# Mutating a minibinder against a DUF3572 domain-containing protein

The target is a DUF3572 domain-containing protein.

Target sequence: MPFSADRAEVLGLKALTWLAGNEELLPIFLGSSGASLSDLRDRVNDPEFLGAVLDFLLMDDSWVMAFCDHEGVPYPSLVEARATLPGGEQVHWT

Starting binder: MSRRRRNLSDRDFFELLAALLDLLQRARRSGGGWSAADRREKREIIDMMEDYIDEYARRRRRQ

All structures and binding outcomes here are computational predictions, not measurements.

## 1. Binder positions 24 and 53

The first variant has phenylalanine in place of Leu24 and glutamine in place of Ile53. In the starting design, which is the parent, Leu24 on the first helix grazes target Ala20 and Leu26, while Ile53 on the second rests against target Leu13 and Lys14.

The variant ranks lower, and its placement on the target is uncertain. Losing nonpolar contact at position 53 could be responsible, but so could the new ring.

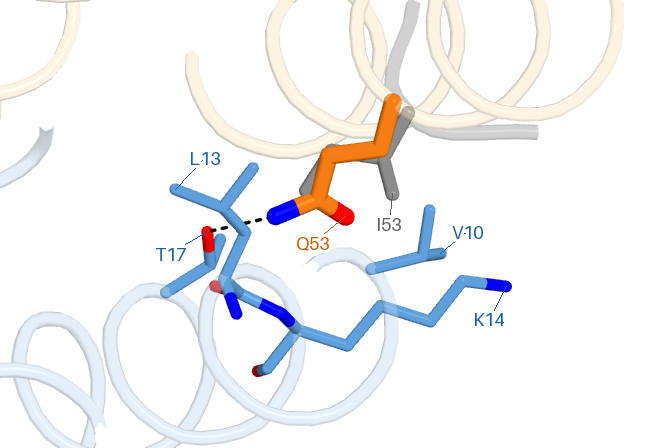
Glutamine in place of Ile53 near target Val10, Leu13, Lys14 and Thr17, with the old side chain gray, the new one orange and target residues blue. These views use one predicted model apiece and draw its polar contacts as dashes; the description keeps to bonds found in a majority of the models.

## 2. Binder position 61

Alanine goes in place of Arg61, which lies near the end of the second helix and has no consistent contact with the target.

Predicted binding is essentially unchanged, and the parent stays. Alanine makes no lasting contact either, suggesting that this side chain matters little to the interface.

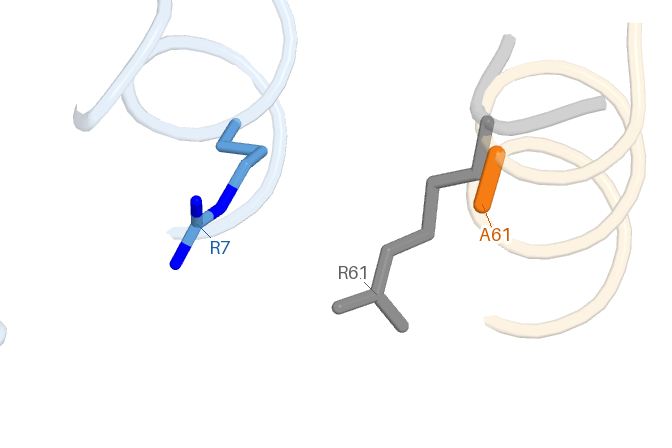
Alanine in place of Arg61, with target Arg7.

## 3. Binder position 53

This variant carries only asparagine in place of Ile53, the neighbor of target Leu13 and Lys14.

It is predicted to bind more weakly, with no reliable binding arrangement, and is dropped. A short polar amide is probably a poor substitute for isoleucine against a leucine and the hydrocarbon stem of a lysine.

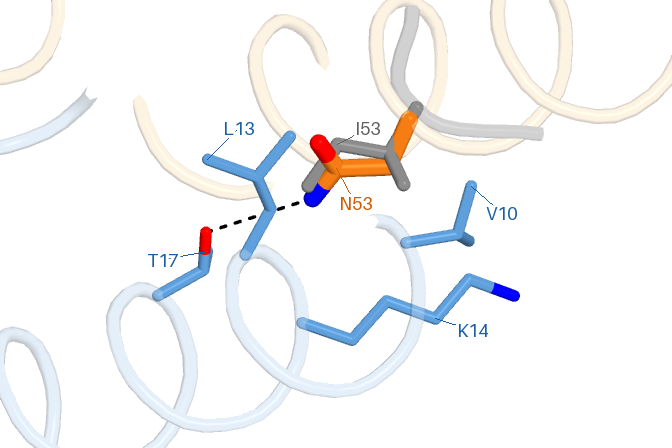
Asparagine in place of Ile53, with target Val10, Leu13, Lys14 and Thr17.

## 4. Binder positions 20 and 60

Here the binder has phenylalanine in place of Leu20 and glutamate in place of Arg60. Leu20 sits against target Ala20, and Arg60 forms salt bridges with target Asp6 and Glu9.

The result is a poorer predicted binder whose position cannot be resolved, so the parent stands. Glutamate may be repelled by the target's acidic patch, and phenylalanine may be too bulky beside Ala20. The two effects cannot be separated.

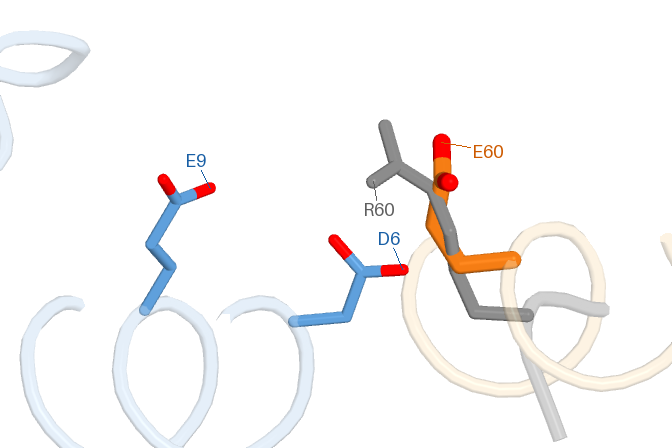
Glutamate in place of Arg60, with target Asp6 and Glu9.

## 5. Binder positions 28 and 50

The mutations are methionine in place of Arg28 and isoleucine in place of Glu50. Arg28 only brushes target Leu30 and Leu37. Glu50 lies near another negative charge, target Glu71.

This pair ranks below the parent and is set aside. No dependable complex emerges, and the old contacts offer little explanation, since neither residue had an obviously favorable partner.

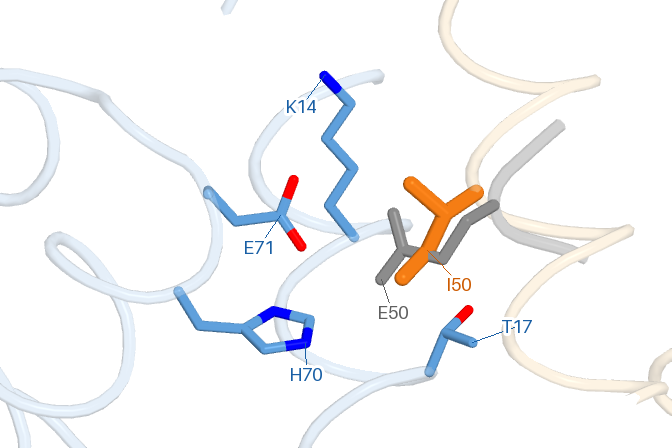
Isoleucine in place of Glu50, with target Lys14, Thr17, His70 and Glu71.

## 6. Binder positions 17 and 54

Glutamine goes in place of both Leu17 and Asp54. On the first helix, Leu17 nestles against target Arg41 and Val44. On the second, Asp54 forms a salt bridge with target Lys14.

The variant is predicted to bind more weakly and is not kept. Its docking is uncertain, but it gives up both a hydrophobic side chain and a charge pair, and either loss could account for the decline.

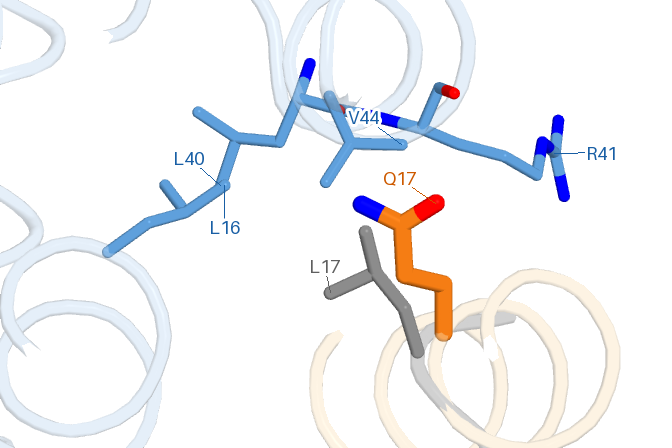
Glutamine in place of Leu17, with the variant overlaid on the parent's pose beside target Leu16, Leu40, Arg41 and Val44.

## 7. Binder positions 14 and 50

Next come arginine in place of Phe14 and asparagine in place of Glu50. Phe14 leans on target Val44, while Glu50 still sits close to the like charge of target Glu71.

This is a better predicted binder, and it becomes the parent. Arg14 keeps the Val44 contact, forms a salt bridge with target Asp42 and hydrogen-bonds to the backbone of target Arg41. Asn50 lightly touches target Lys14 and Thr17. Elsewhere, binder Leu17 reaches target Leu40, while binder Arg60 loses its bridge to Glu9. The gain could come from the new polar contacts, from relief of charge repulsion, or from both.

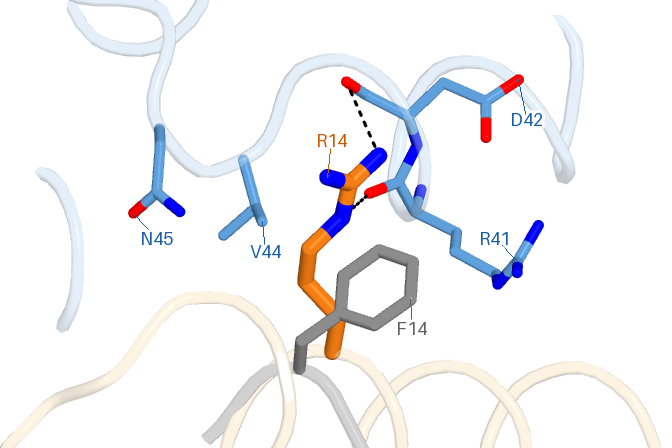
Arginine in place of Phe14, with target Arg41, Asp42, Val44 and Asn45.

## 8. Binder position 10

This variant has glycine in place of Asp10, a first-helix residue that touches and hydrogen-bonds to target Asn45.

The ranking hardly moves, so Asp10 stays. Glycine has no persistent contact with the target, and binder Arg60 regains its bridge to target Glu9. The bond to Asn45 appears dispensable, perhaps because water can satisfy the same groups.

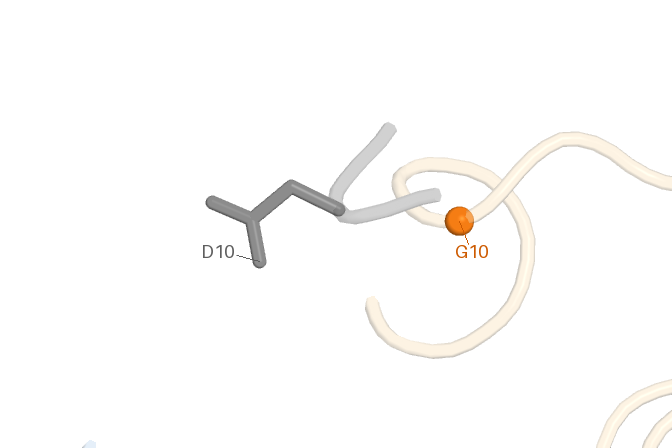
Glycine in place of Asp10, with the parent overlaid on the variant's pose and no target residue near enough to draw.

## 9. Binder position 39

Glycine is tried in place of Arg39, which forms a salt bridge from the second helix to target Glu23.

Variant and parent rank about equally, and the parent is retained. The bridge disappears, but Trp34 in the binder's loop gains a hydrogen bond to Glu23, which may offset the loss.

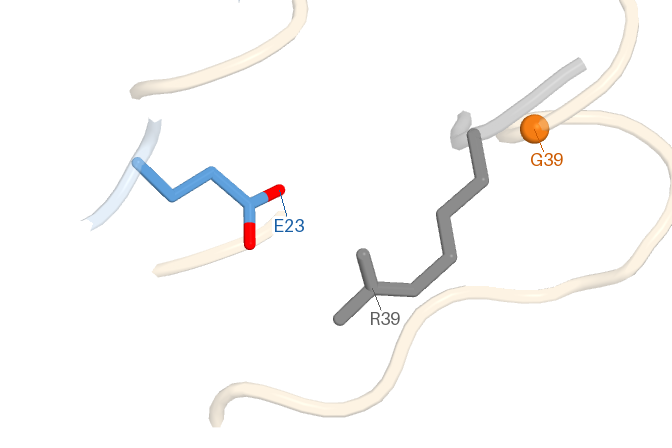
Glycine in place of Arg39, with target Glu23.

## 10. Binder position 24

The single mutation is tyrosine in place of Leu24, which makes only glancing contact with target Ala20 and Leu26.

Predicted to bind more tightly, this variant takes over as parent. Tyr24 lies against target Leu26, Pro27 and Leu37. Nearby, binder Leu17 gains contact with target Leu16, and binder Leu20 with target Gly21. The larger ring probably covers a nonpolar patch that leucine could scarcely reach. Phenylalanine at this position was tested only alongside the glutamine at 53, so the value of tyrosine's hydroxyl is unknown.

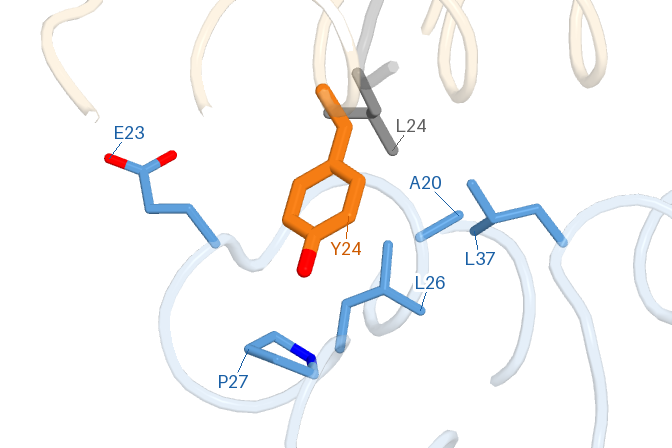
Tyrosine in place of Leu24, with target Ala20, Glu23, Leu26, Pro27 and Leu37.

## 11. Binder positions 42 and 53

This variant combines histidine in place of Lys42 with valine in place of Ile53. Lys42 touches target Gly21, hydrogen-bonds to its backbone and pairs with target Glu23. Ile53 now spans target Val10, Leu13 and Lys14.

The combination ranks lower and is discarded. His42 still touches Gly21, but its hydrogen bond goes to the backbone of target Ala20, and the salt bridge is gone. Val53 keeps Leu13 and Lys14 but no longer reaches Val10. Either the lost charge or the shorter nonpolar side chain may be the cause.

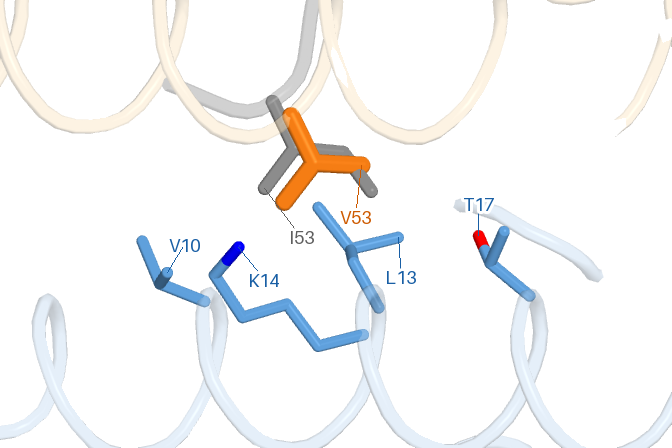
Valine in place of Ile53, with target Val10, Leu13, Lys14 and Thr17.

## 12. Binder positions 13 and 17

The binder receives lysine in place of Phe13 and phenylalanine in place of Leu17. Both original residues contact target Val44, and Leu17 also meets target Leu16 and Arg41.

The variant is predicted to bind much more weakly, leaving the parent in place. Lys13 still touches Val44 and hydrogen-bonds to target Asn45, while Phe17 extends its contacts to target Ala20 and Leu40. However, binder Tyr24 loses target Pro27, and binder Leu20 loses target Gly21. The bulkier residue at 17 may displace the helix, or lysine may poorly replace the ring at 13. Added contacts need not mean a better fit.

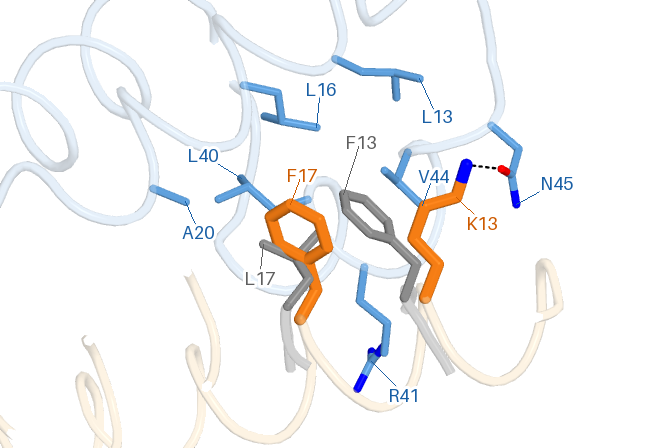
Phenylalanine in place of Leu17 and lysine in place of Phe13, with target Leu13, Leu16, Ala20, Leu40, Arg41, Val44 and Asn45.

## 13. Binder positions 34 and 61

Tyrosine in place of Trp34 is paired with alanine in place of Arg61. Trp34 rests on target Glu23 from the loop between the binder's helices, and Arg61 has no regular partner on the target.

The variant ranks higher, and both mutations pass into the new parent. Tyr34 keeps the Glu23 contact, Ala61 remains free of steady contacts, and binder Asn50 settles against target Lys14. Because alanine at 61 alone made little difference in an earlier parent, tyrosine is the likelier contributor, though the contacts do not show why.

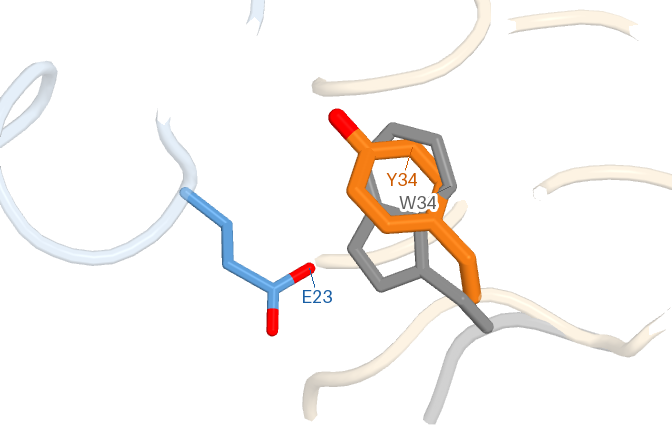
Tyrosine in place of Trp34, with target Glu23.

## 14. Binder positions 17 and 21

Here aspartate stands in place of Leu17, and phenylalanine in place of Leu21. Leu17 contacts target Leu16, Arg41 and Val44, while Leu21 lies against target Leu37 and Leu40.

A far poorer predicted binder results, and it is not carried forward. Asp17 merely skims target Ala20, Leu40 and Arg41. Phe21 keeps the old contacts and adds target Leu26, but binder Tyr24 loses Leu37. Putting a charge on this largely nonpolar surface is probably costly, and the ring at 21 may also crowd Tyr24.

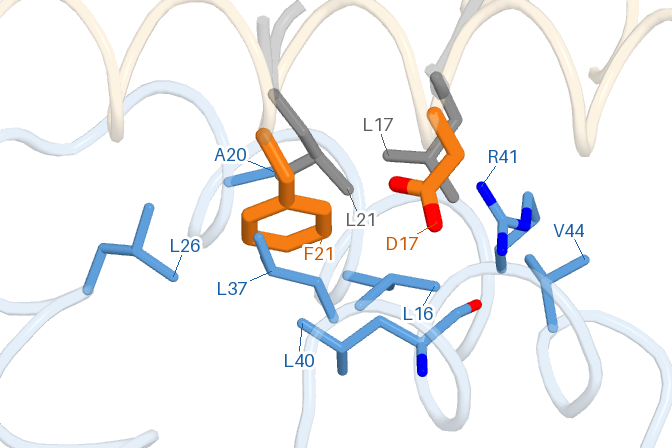
Phenylalanine in place of Leu21 and aspartate in place of Leu17, with target Leu16, Ala20, Leu26, Leu37, Leu40, Arg41 and Val44.

## 15. Binder position 14

Lysine goes in place of Arg14, which in the current parent is only loosely in touch with target Arg41, Asp42, Val44 and Asn45.

There is no appreciable change in predicted binding, and arginine stays. Lys14 of the binder rests against target Val44. Either long, basic side chain seems acceptable, and the salt bridge modelled earlier to Asp42 is not a constant feature.

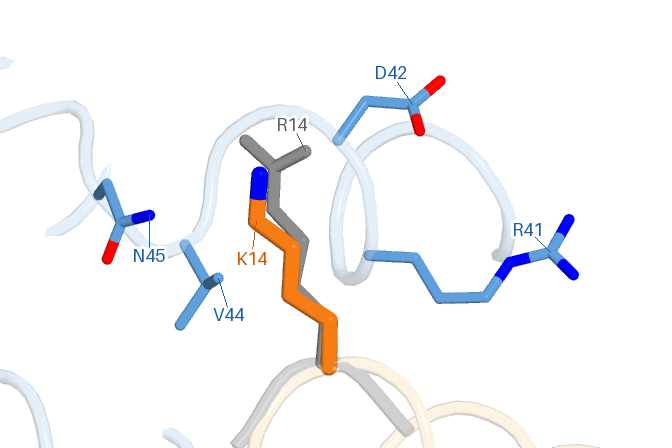
Lysine in place of Arg14, with target Arg41, Asp42, Val44 and Asn45.

## 16. Binder position 13

This variant has serine in place of Phe13, whose ring lies against target Val44.

It ranks far lower than the parent and is dropped. Ser13 makes only marginal contact with target Val44 and Asn45. The lone mutation suggests that a large hydrophobic side chain matters here, which also fits the result for the variant containing lysine at 13.

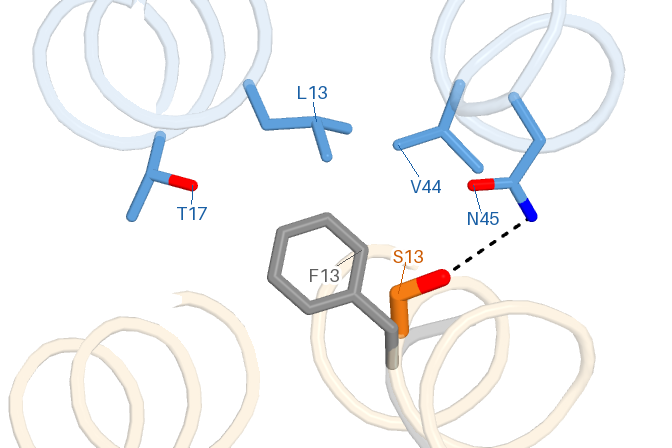
Serine in place of Phe13, with target Leu13, Thr17, Val44 and Asn45.

## What the predictions favor for this target

The best design is variant 13, which carries Arg14, Tyr24, Tyr34, Asn50 and Ala61. It ranks far higher than the starting binder, and its interface is predicted with confidence.

Final binder: MSRRRRNLSDRDFRELLAALLDLYQRARRSGGGYSAADRREKREIIDMMNDYIDEYARRRARQ

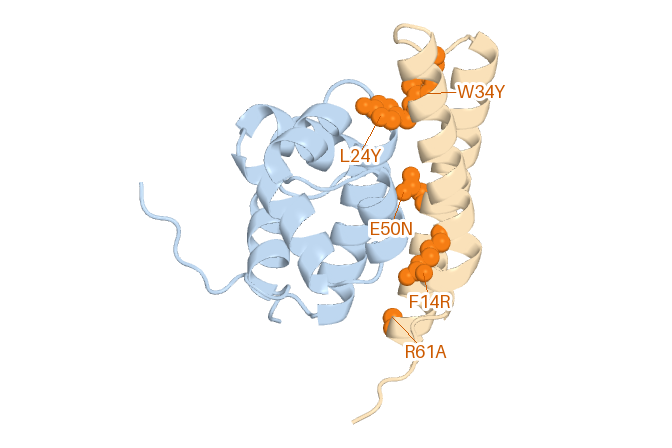
The final complex, with the target pale blue, the binder pale orange and side chains that differ from the start as orange spheres.

The predictions favor nonpolar contact along both binder helices. Single mutations give the clearest support to phenylalanine at 13 against target Val44, tyrosine at 24 over target Leu26, Pro27 and Leu37, and isoleucine at 53 against target Val10, Leu13 and Lys14. Leucines at 17, 20 and 21 fill out the first helix's face. Every variant replacing one of them ranks lower, though each has a second mutation.

Around this core, the favored design pairs binder Arg60 with target Asp6 and binder Asp54 with target Lys14, and bonds binder Lys42 to the backbone of target Gly21, although none is tested alone. It also has a long basic residue at 14, tyrosine at 34 beside target Glu23, and a neutral amide at 50. Binder positions 10, 39 and 61 tolerate small replacements.

The predictions argue most directly against small polar residues at 13 and 53. More tentatively, they disfavor polar or charged residues at 17, phenylalanine at 17, 20 or 21, and a negative charge facing target Asp6 and Glu9.